Student: The target is a bacterial lipocalin-like domain-containing protein: MKWILALMAVSALTASAADISGNWKATAEGPNGAMERTFVFKVEGNKVTGESNSSMMGKSTISDGKVEGDTVTFTLNGKFGDQEVKLNYKGKINGNEIKFSSEMAGGGGGGAPIEWTAKKQ

The starting binder is a nanobody, numbered sequentially along its chain: QVQLVESGGALVQPGGSLRLSCAASGFTLRTSVVRWYRQAPGKEREWVAGMLYRSGITSYEDSVKGRFTISRDDARNTVYLQMNSLKPEDTAVYYCNVYGGGEYWGQGTQVTVSS

Here is the predicted structure of the unmutated complex.
Amino acid sequence: MKWILALMAVSALTASAADISGNWKATAEGPNGAMERTFVFKVEGNKVTGESNSSMMGKSTISDGKVEGDTVTFTLNGKFGDQEVKLNYKGKINGNEIKFSSEMAGGGGGGAPIEWTAKKQ
Amino acid sequence: QVQLVESGGALVQPGGSLRLSCAASGFTLRTSVVRWYRQAPGKEREWVAGMLYRSGITSYEDSVKGRFTISRDDARNTVYLQMNSLKPEDTAVYYCNVYGGGEYWGQGTQVTVSS
Repeated sequence: MKWILALMAVSALTASAADISGNWKATAEGPNGAMERTFVFKVEGNKVTGESNSSMMGKSTISDGKVEGDTVTFTLNGKFGDQEVKLNYKGKINGNEIKFSSEMAGGGGGGAPIEWTAKKQ
Repeated sequence: QVQLVESGGALVQPGGSLRLSCAASGFTLRTSVVRWYRQAPGKEREWVAGMLYRSGITSYEDSVKGRFTISRDDARNTVYLQMNSLKPEDTAVYYCNVYGGGEYWGQGTQVTVSS
């Protein structure tokens, strides 16, 4: 009794990076109340581009953005007067929520990283 | 209630120095953006200098660079504007502006630079 097992090659689609494209509103608790920041993300493959706005610093642009699994990382490039300001963001994605941690690039910020909760709009 | 109180404005001669203070109560400066503005008679209010308080990053309007310096005293919850080499063009009411969960303004302090 010979059984010919036709092995159908099931192409296992590897889970692609989470698609966080769209508009997000992030809040961080501070001693004076919540701070707010918005993000607009575009995801292409694992690359993340876009921009952010806040009342504190105005418009900032994303560089070196990537998503790997449920983790997103990027640098925000903004200005404060004539000074370039770079902030490093690391986030954990859970559906329509991202928990971000942000800190000054190069470590010169003083104090703990800022913790943000971002919600997709 | 949040209050910002500017002080230190005075009449000084050209070339003189003043230190302005912005003392905050009901608001913690540690996580804020602090800016100094000034308004000369008949002019729009203009930005002079600012600090991202947490990082200590400062920036200055071109006409005051090298003459004005922002500093802070965390224990007193106070920001300073040291103004050196004062010119008649620096005559204005100087306002402290703070943002960090809300935006607040002081009532201003008068600086007059005159012979």

How does it sit?

Tutor: All structures and changes in binding here are computed, not measured. In CDR1, F27, T28 and T31 lie against the target's P31–N32 loop, V33 touches target M56 and F80, and R35 hydrogen-bonds to the M56 backbone. In CDR2, L52 and I57 cover target M57, F80, Q83, V85 and M104, while R54 reaches the target's glycine-rich loop. Binder S59 and framework K65 engage target D82, and Y99 in CDR3 rests on target S55 and M56.

Student: Binder T58, in CDR2, only grazes target Q83. Assume T to I at position 58 were introduced. Is binding predicted to drop?

Tutor: No, it's predicted to rise, and this becomes the running best. I58 also just grazes Q83, and binder L52 loses target M57 and V85, so the contacts don't explain the gain.

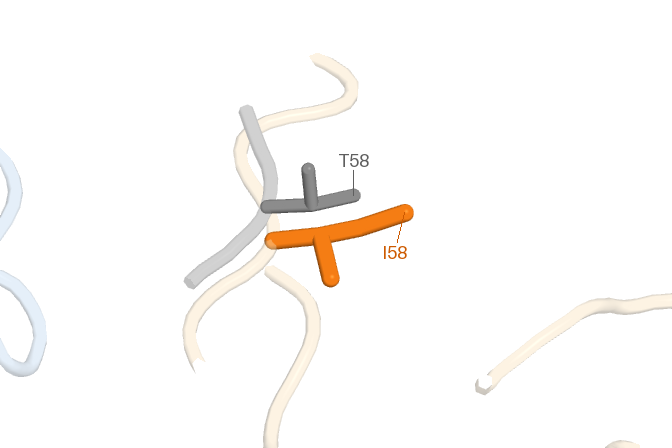
T to I at position 58, with the old side chain gray and the new one orange; target residues, blue elsewhere, are too distant to be drawn. Only one of the repeated predictions is pictured each time, with dashes for its possible hydrogen bonds; the text counts only contacts that most of the models share.

Student: G100 in CDR3 brushes target N32, G33 and M35. Does G to L at position 100 push affinity up or down?

Tutor: Far down, by prediction. No reliable binding arrangement emerges. Perhaps a branched, greasy side chain is hard to accommodate there.

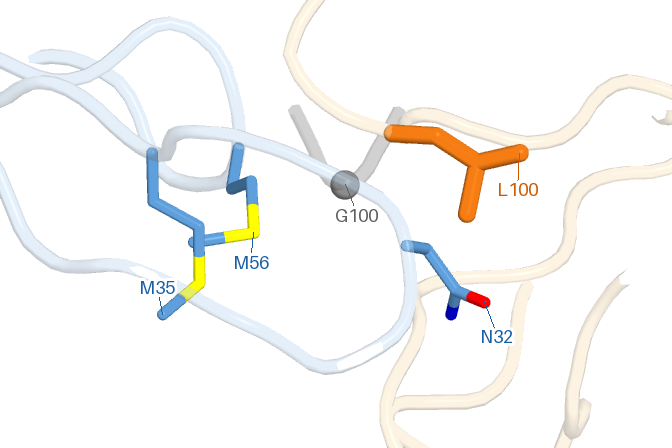
G to L at position 100, with target N32, M35 and M56.

Student: Binder Y99 lies on target S55 and M56 and hydrogen-bonds to the E36 backbone. With Y to N at position 99, would the grip loosen?

Tutor: No, its predicted grip tightens, and we keep N99. It hydrogen-bonds to the backbone and side chain of target S55 while still touching M56, and binder L52 regains target M57 and V85. A compact amide probably suits this polar spot better than a ring.

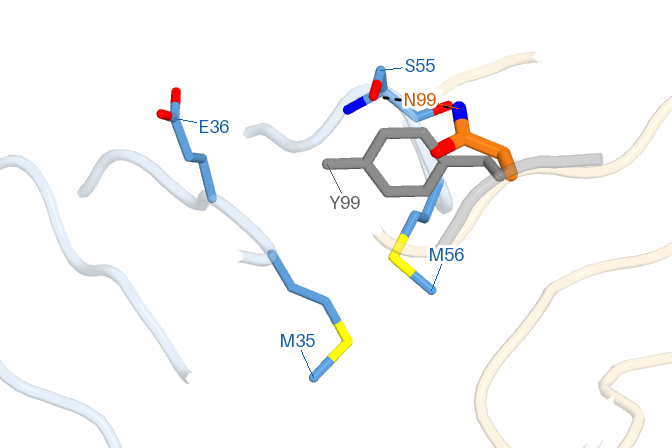
Y to N at position 99, with target M35, E36, S55 and M56.

Student: S32 in CDR1 has no lasting target contact. Is the variant with S to P at position 32 predicted to bind more strongly?

Tutor: No, it appears comparable, so S32 stays. The proline meets target M35 and M56, but binder T31 loses target P31, which may cancel the benefit.

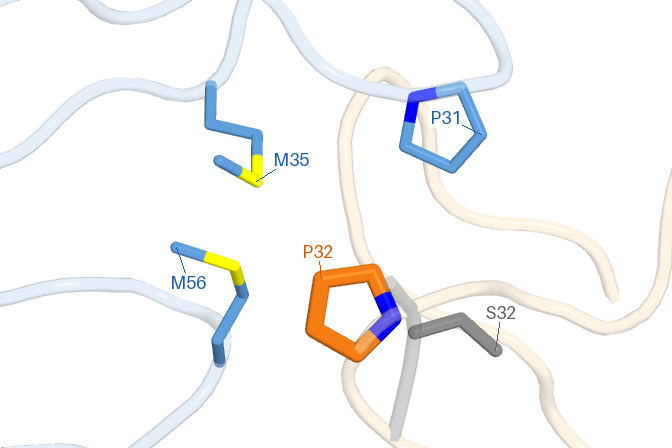
S to P at position 32, with target P31, M35 and M56.

Student: G50 in CDR2 lightly touches target F80. Assume G to V at position 50. Is binding predicted to drop?

Tutor: Yes, steeply, and the model cannot place the binder with confidence. Valine may crowd the space that glycine leaves for F80.

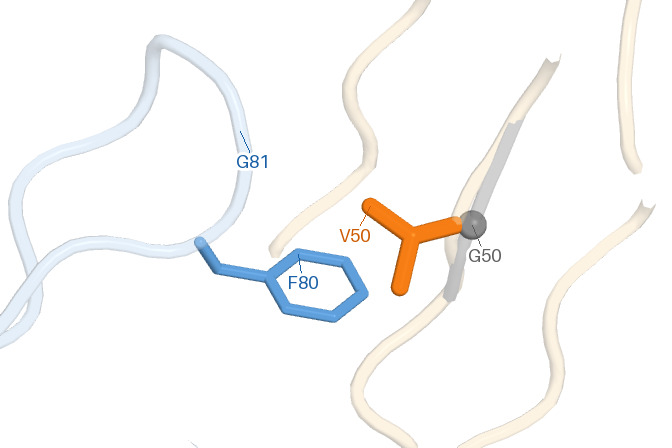
G to V at position 50, with target F80 and G81.

Student: Take V to I at position 33, R to G at 35, R to Q at 54 and G to R at 100. V33 touches target M56 and F80, R35 bonds to the M56 backbone, R54 holds the glycine-rich loop, and G100 skims N32, M35 and M56. Up or down?

Tutor: Sharply down in the prediction, with the binder docked differently. I33 meets target F80, V85 and M104, G35 hardly reaches F80, and Q54 has no stable partner. R100 takes over the backbone bonds to target G110 and A112, perhaps drawing the binder around, but no one mutation can be blamed.

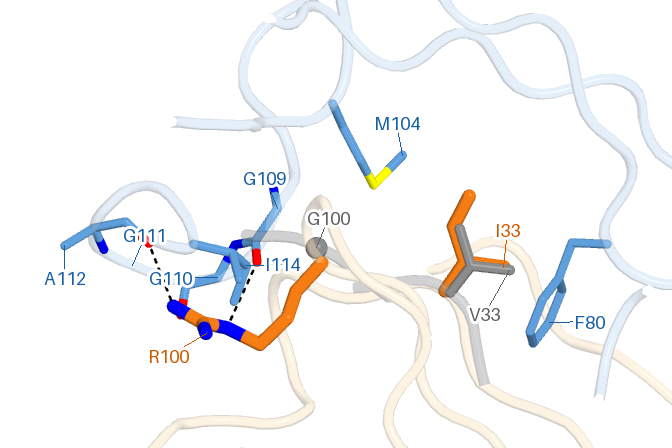
G to R at position 100 and V to I at 33, with target F80, M104, G109 to A112 and I114.

Student: G101 in CDR3 skims the target from N32 to M35. Would G to I at position 101 loosen the grip?

Tutor: Yes, the modelled grip loosens, although I101 rests against target N32, G33 and A34. The loop may need glycine's flexibility more than extra contact.

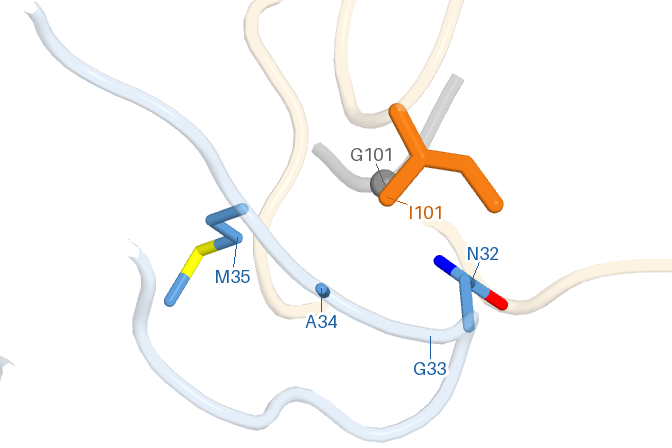
G to I at position 101, with target N32, G33, A34 and M35.

Student: Consider L to F at position 52, I to W at 57, S to A at 59 and N to S at 99. L52 covers target M57, F80 and V85, I57 touches Q83, S59 bonds to F80 and D82, and N99 bonds to S55. Is stronger binding predicted?

Tutor: No, it appears far weaker, with no dependable placement. Larger rings might crowd the hydrophobic patch, and alanine lacks serine's hydroxyl, but these effects can't be separated.

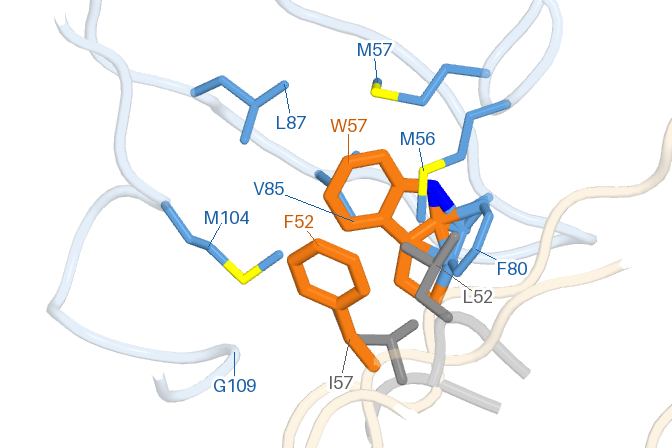
I to W at position 57 and L to F at 52, with target M56, M57, F80, V85 and M104.

Student: Assume T to W at position 31, S to T at 32, I back to T at 58 and G to R at 100. T31 touches target P31, S32 has no steady partner, and I58 and G100 only graze the target. Is binding predicted to drop?

Tutor: No, it's predicted to rise, and all four enter the running best. W31 spreads over target G30, P31, M35 and I114, while T32, T58 and R100 make only glancing contact. Binder G101 gains a backbone bond to target S55, and N99 loses its bond to that serine's side chain. The tryptophan's broad nonpolar face is a plausible cause, though this variant doesn't isolate it.

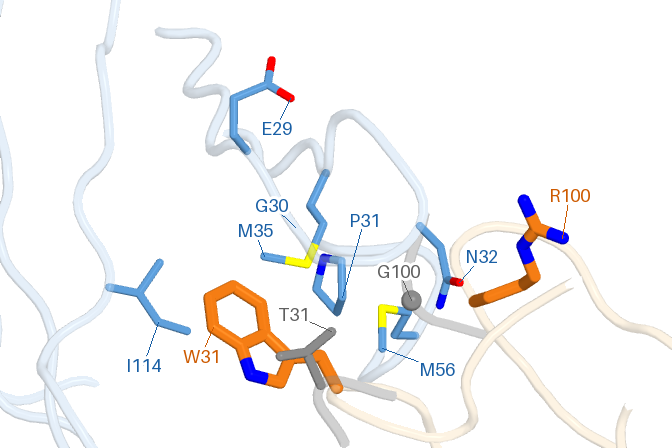
T to W at position 31 and G to R at 100, with target G30, P31, N32, M35, M56 and I114.

Student: What about W to D at position 31, T to S at 32, N to Y at 99 and G to R at 102? W31 covers that patch, T32 brushes target N32 and M56, N99 bonds to S55, and G102 has no lasting contact. Up or down?

Tutor: Far down, the model suggests, and it finds no convincing complex. A charge on a nonpolar patch and the return of tyrosine at 99 are both suspects.

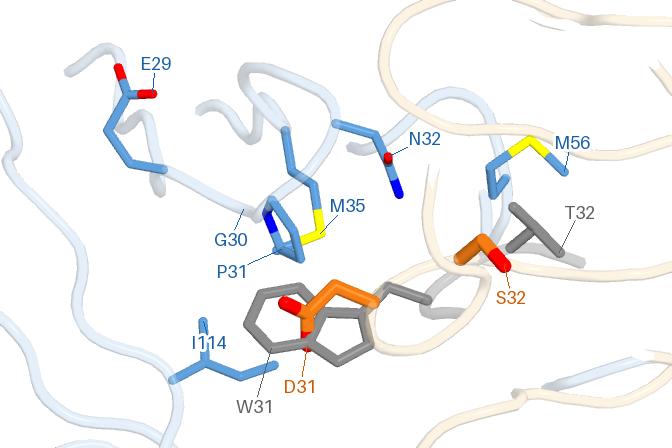
W to D at position 31 and T to S at 32, with target G30, P31, N32, M35, M56 and I114.

Student: N99 bonds to the target's S55 backbone and touches M56. Would N to F at position 99 alone cost grip?

Tutor: Yes, a great deal of predicted grip, leaving no trustworthy pose. Phenylalanine adds bulk and cannot hydrogen-bond through its side chain. Tyrosine, which was tolerated at the start, at least has a hydroxyl.

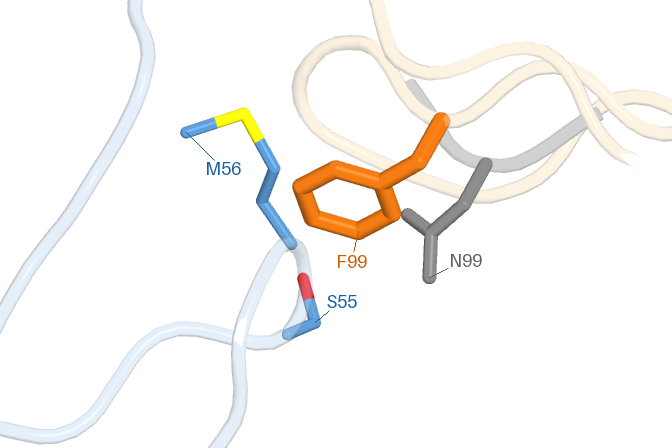
N to F at position 99, with target S55 and M56.

Student: Take V to A at position 34, G to V at 50, L to A at 52 and R to K at 54. V34 and G50 graze target F80, L52 covers M57, F80 and V85, and R54 bonds to G110 and A112. Is this predicted to bind more strongly?

Tutor: No, it appears much weaker, and its placement is uncertain. V50 was already damaging alone, so this says little about the other mutations.

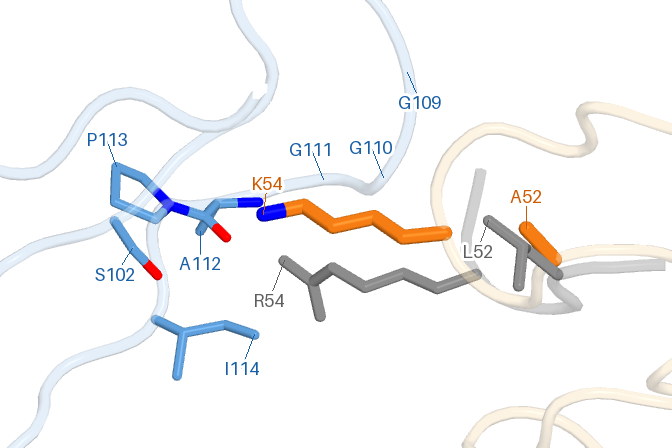
R to K at position 54 and L to A at 52, with target S102 and G109 to I114.

Student: G102 in CDR3 makes no regular target contact. Assume G to R at position 102 by itself. Is binding predicted to drop?

Tutor: No, it's predicted to stay level, and G102 remains. The arginine finds no steady partner either, so this position probably lies outside the interface.

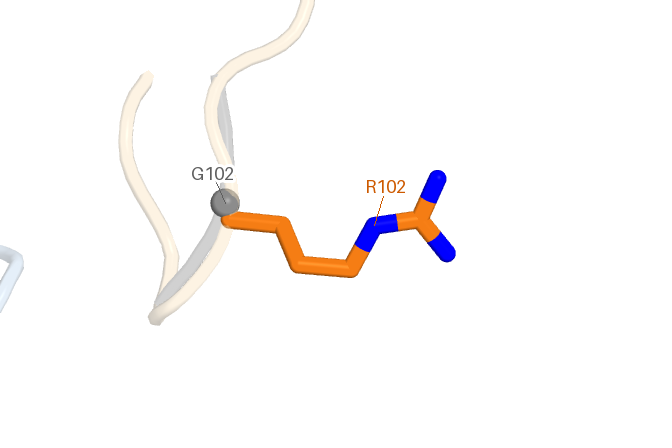
G to R at position 102, with no target residue near enough to draw.

Student: Binder V33 sits against target M56 and F80. Does V to I at position 33, on its own, push affinity up or down?

Tutor: Neither direction, the prediction says, so we keep valine. Isoleucine holds both contacts and adds target M57. There seems to be room for a slightly larger aliphatic side chain, but little reward.

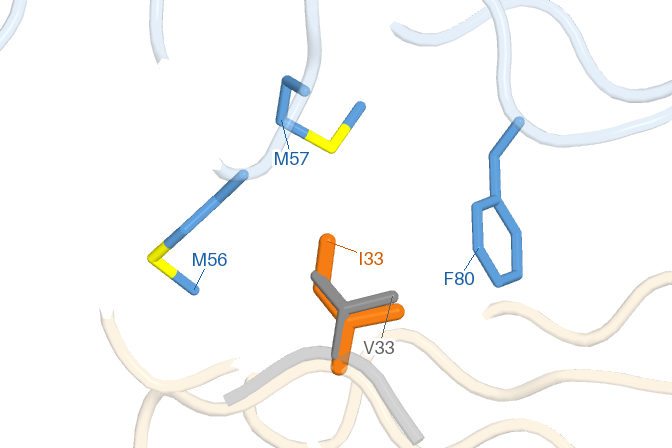
V to I at position 33, with target M56, M57 and F80.

Student: Suppose T to F at position 28, R to K at 30, R to Y at 35 and N to I at 99. T28 and R30 touch target P31, T28 also bonds to N32, R35 now just skims M56 and F80, and N99 bonds to S55. Would the grip loosen?

Tutor: Yes, the computed grip loosens greatly, and no credible arrangement appears. Losing the amide at 99 fits the earlier pattern, though the others may contribute.

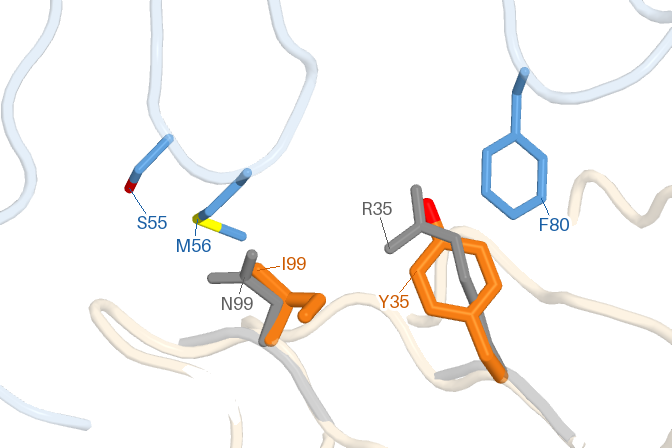
N to I at position 99 and R to Y at 35, with target S55, M56 and F80.

Student: Binder R54 hydrogen-bonds to the backbone of target G110 and A112 and touches I114. Is R to W at position 54 predicted to bind more strongly?

Tutor: No, it appears far weaker. W54 lies on target M56 and M57 instead, with a backbone-to-backbone bond to G110, and binder S55 meets target M104. A glycine-rich loop exposes carbonyls that suit arginine's long reach and hydrogen-bond donors, and nonpolar contact apparently can't replace that.

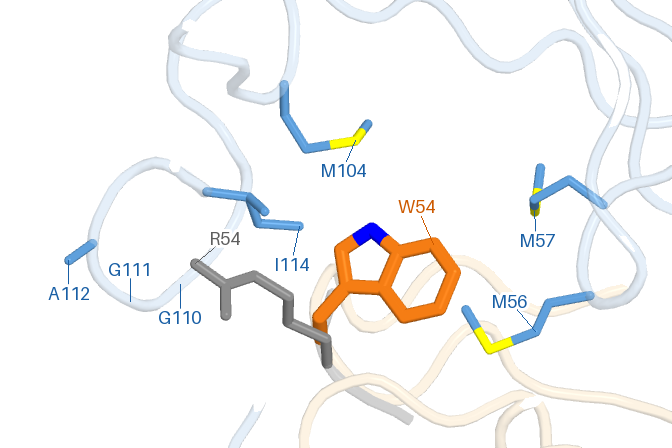
R to W at position 54, with target M56, M57, M104, G110, A112 and I114.

Student: Binder W31 covers target G30, P31, M35 and I114. Assume W to F at position 31. Is binding predicted to drop?

Tutor: Yes, it's predicted to drop. Phenylalanine keeps P31, M35 and I114 but loses G30, suggesting that tryptophan's larger ring system matters.

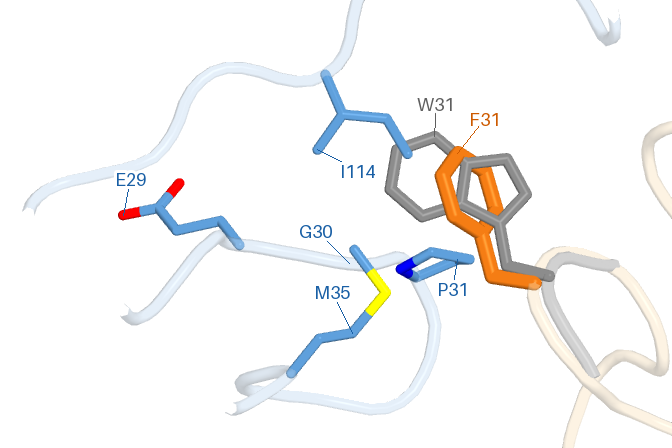
W to F at position 31, with target E29, G30, P31, M35 and I114.

Student: Consider R to I at position 30, V to L at 33, R to I at 35 and L to R at 52. R30 touches target P31, V33 and R35 lie by M56 and F80, and L52 covers M57, F80 and V85. Up or down?

Tutor: A long way down in the model, and the binder shifts position. I30 loses steady contact, L33 and I35 gather around target F80, and R52 hydrogen-bonds to Q83 and the E84 backbone. Putting a charge on the hydrophobic patch may contribute, but it isn't tested alone.

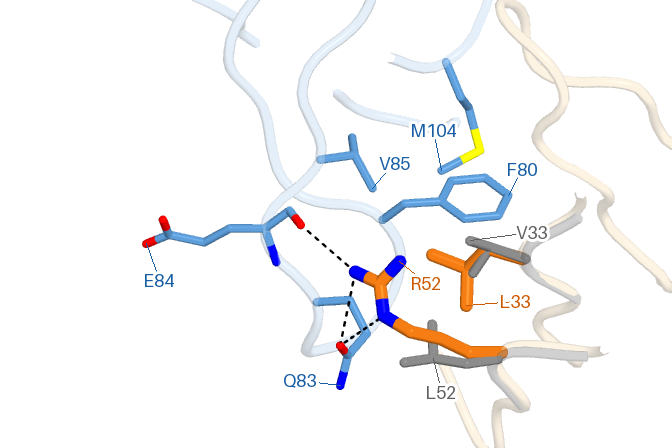
L to R at position 52 and V to L at 33, with target F80, Q83, E84, V85 and M104.

Student: R35 only brushes target M56 and F80. Would R to P at position 35 loosen the grip?

Tutor: Yes, severely by prediction, with no well-defined complex. Such light contacts hardly explain it; proline may disrupt the nanobody's own strand.

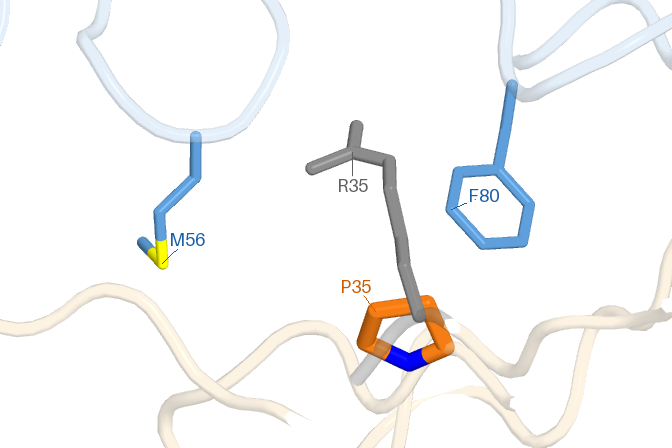
R to P at position 35, with target M56 and F80.

Student: Which design is best overall?

Tutor: The one with W31, T32, N99 and R100, and with position 58 back at threonine: QVQLVESGGALVQPGGSLRLSCAASGFTLRWTVVRWYRQAPGKEREWVAGMLYRSGITSYEDSVKGRFTISRDDARNTVYLQMNSLKPEDTAVYYCNVNRGGEYWGQGTQVTVSS

It is predicted to bind far better than the start, and its interface is modelled with confidence.

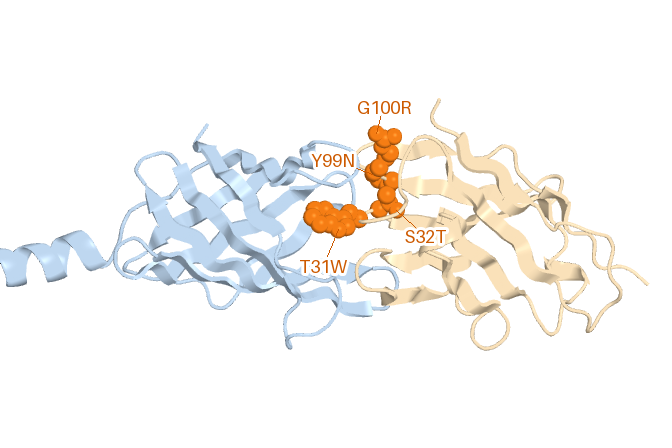
The final complex, with the target pale blue, the binder pale orange and side chains that differ from the start as orange spheres.

Student: So what does this target want from a binder?

Tutor: The predictions favor tryptophan at binder position 31, across target P31, M35 and I114; arginine at 54 for the glycine-rich loop's backbone; and asparagine at 99 beside target S55. They support valine or isoleucine at 33. The best model also keeps L52 near target F80, T28 on the P31–N32 loop, and S59 and K65 on target D82, though these are never varied alone.

They favor leaving glycine at 50 and 101, and avoiding proline at 35, tryptophan at 54, rings at 99 and leucine at 100, where arginine can be tolerated. Extra contact alone is no sign of better predicted binding, especially when it displaces a well-placed hydrogen bond.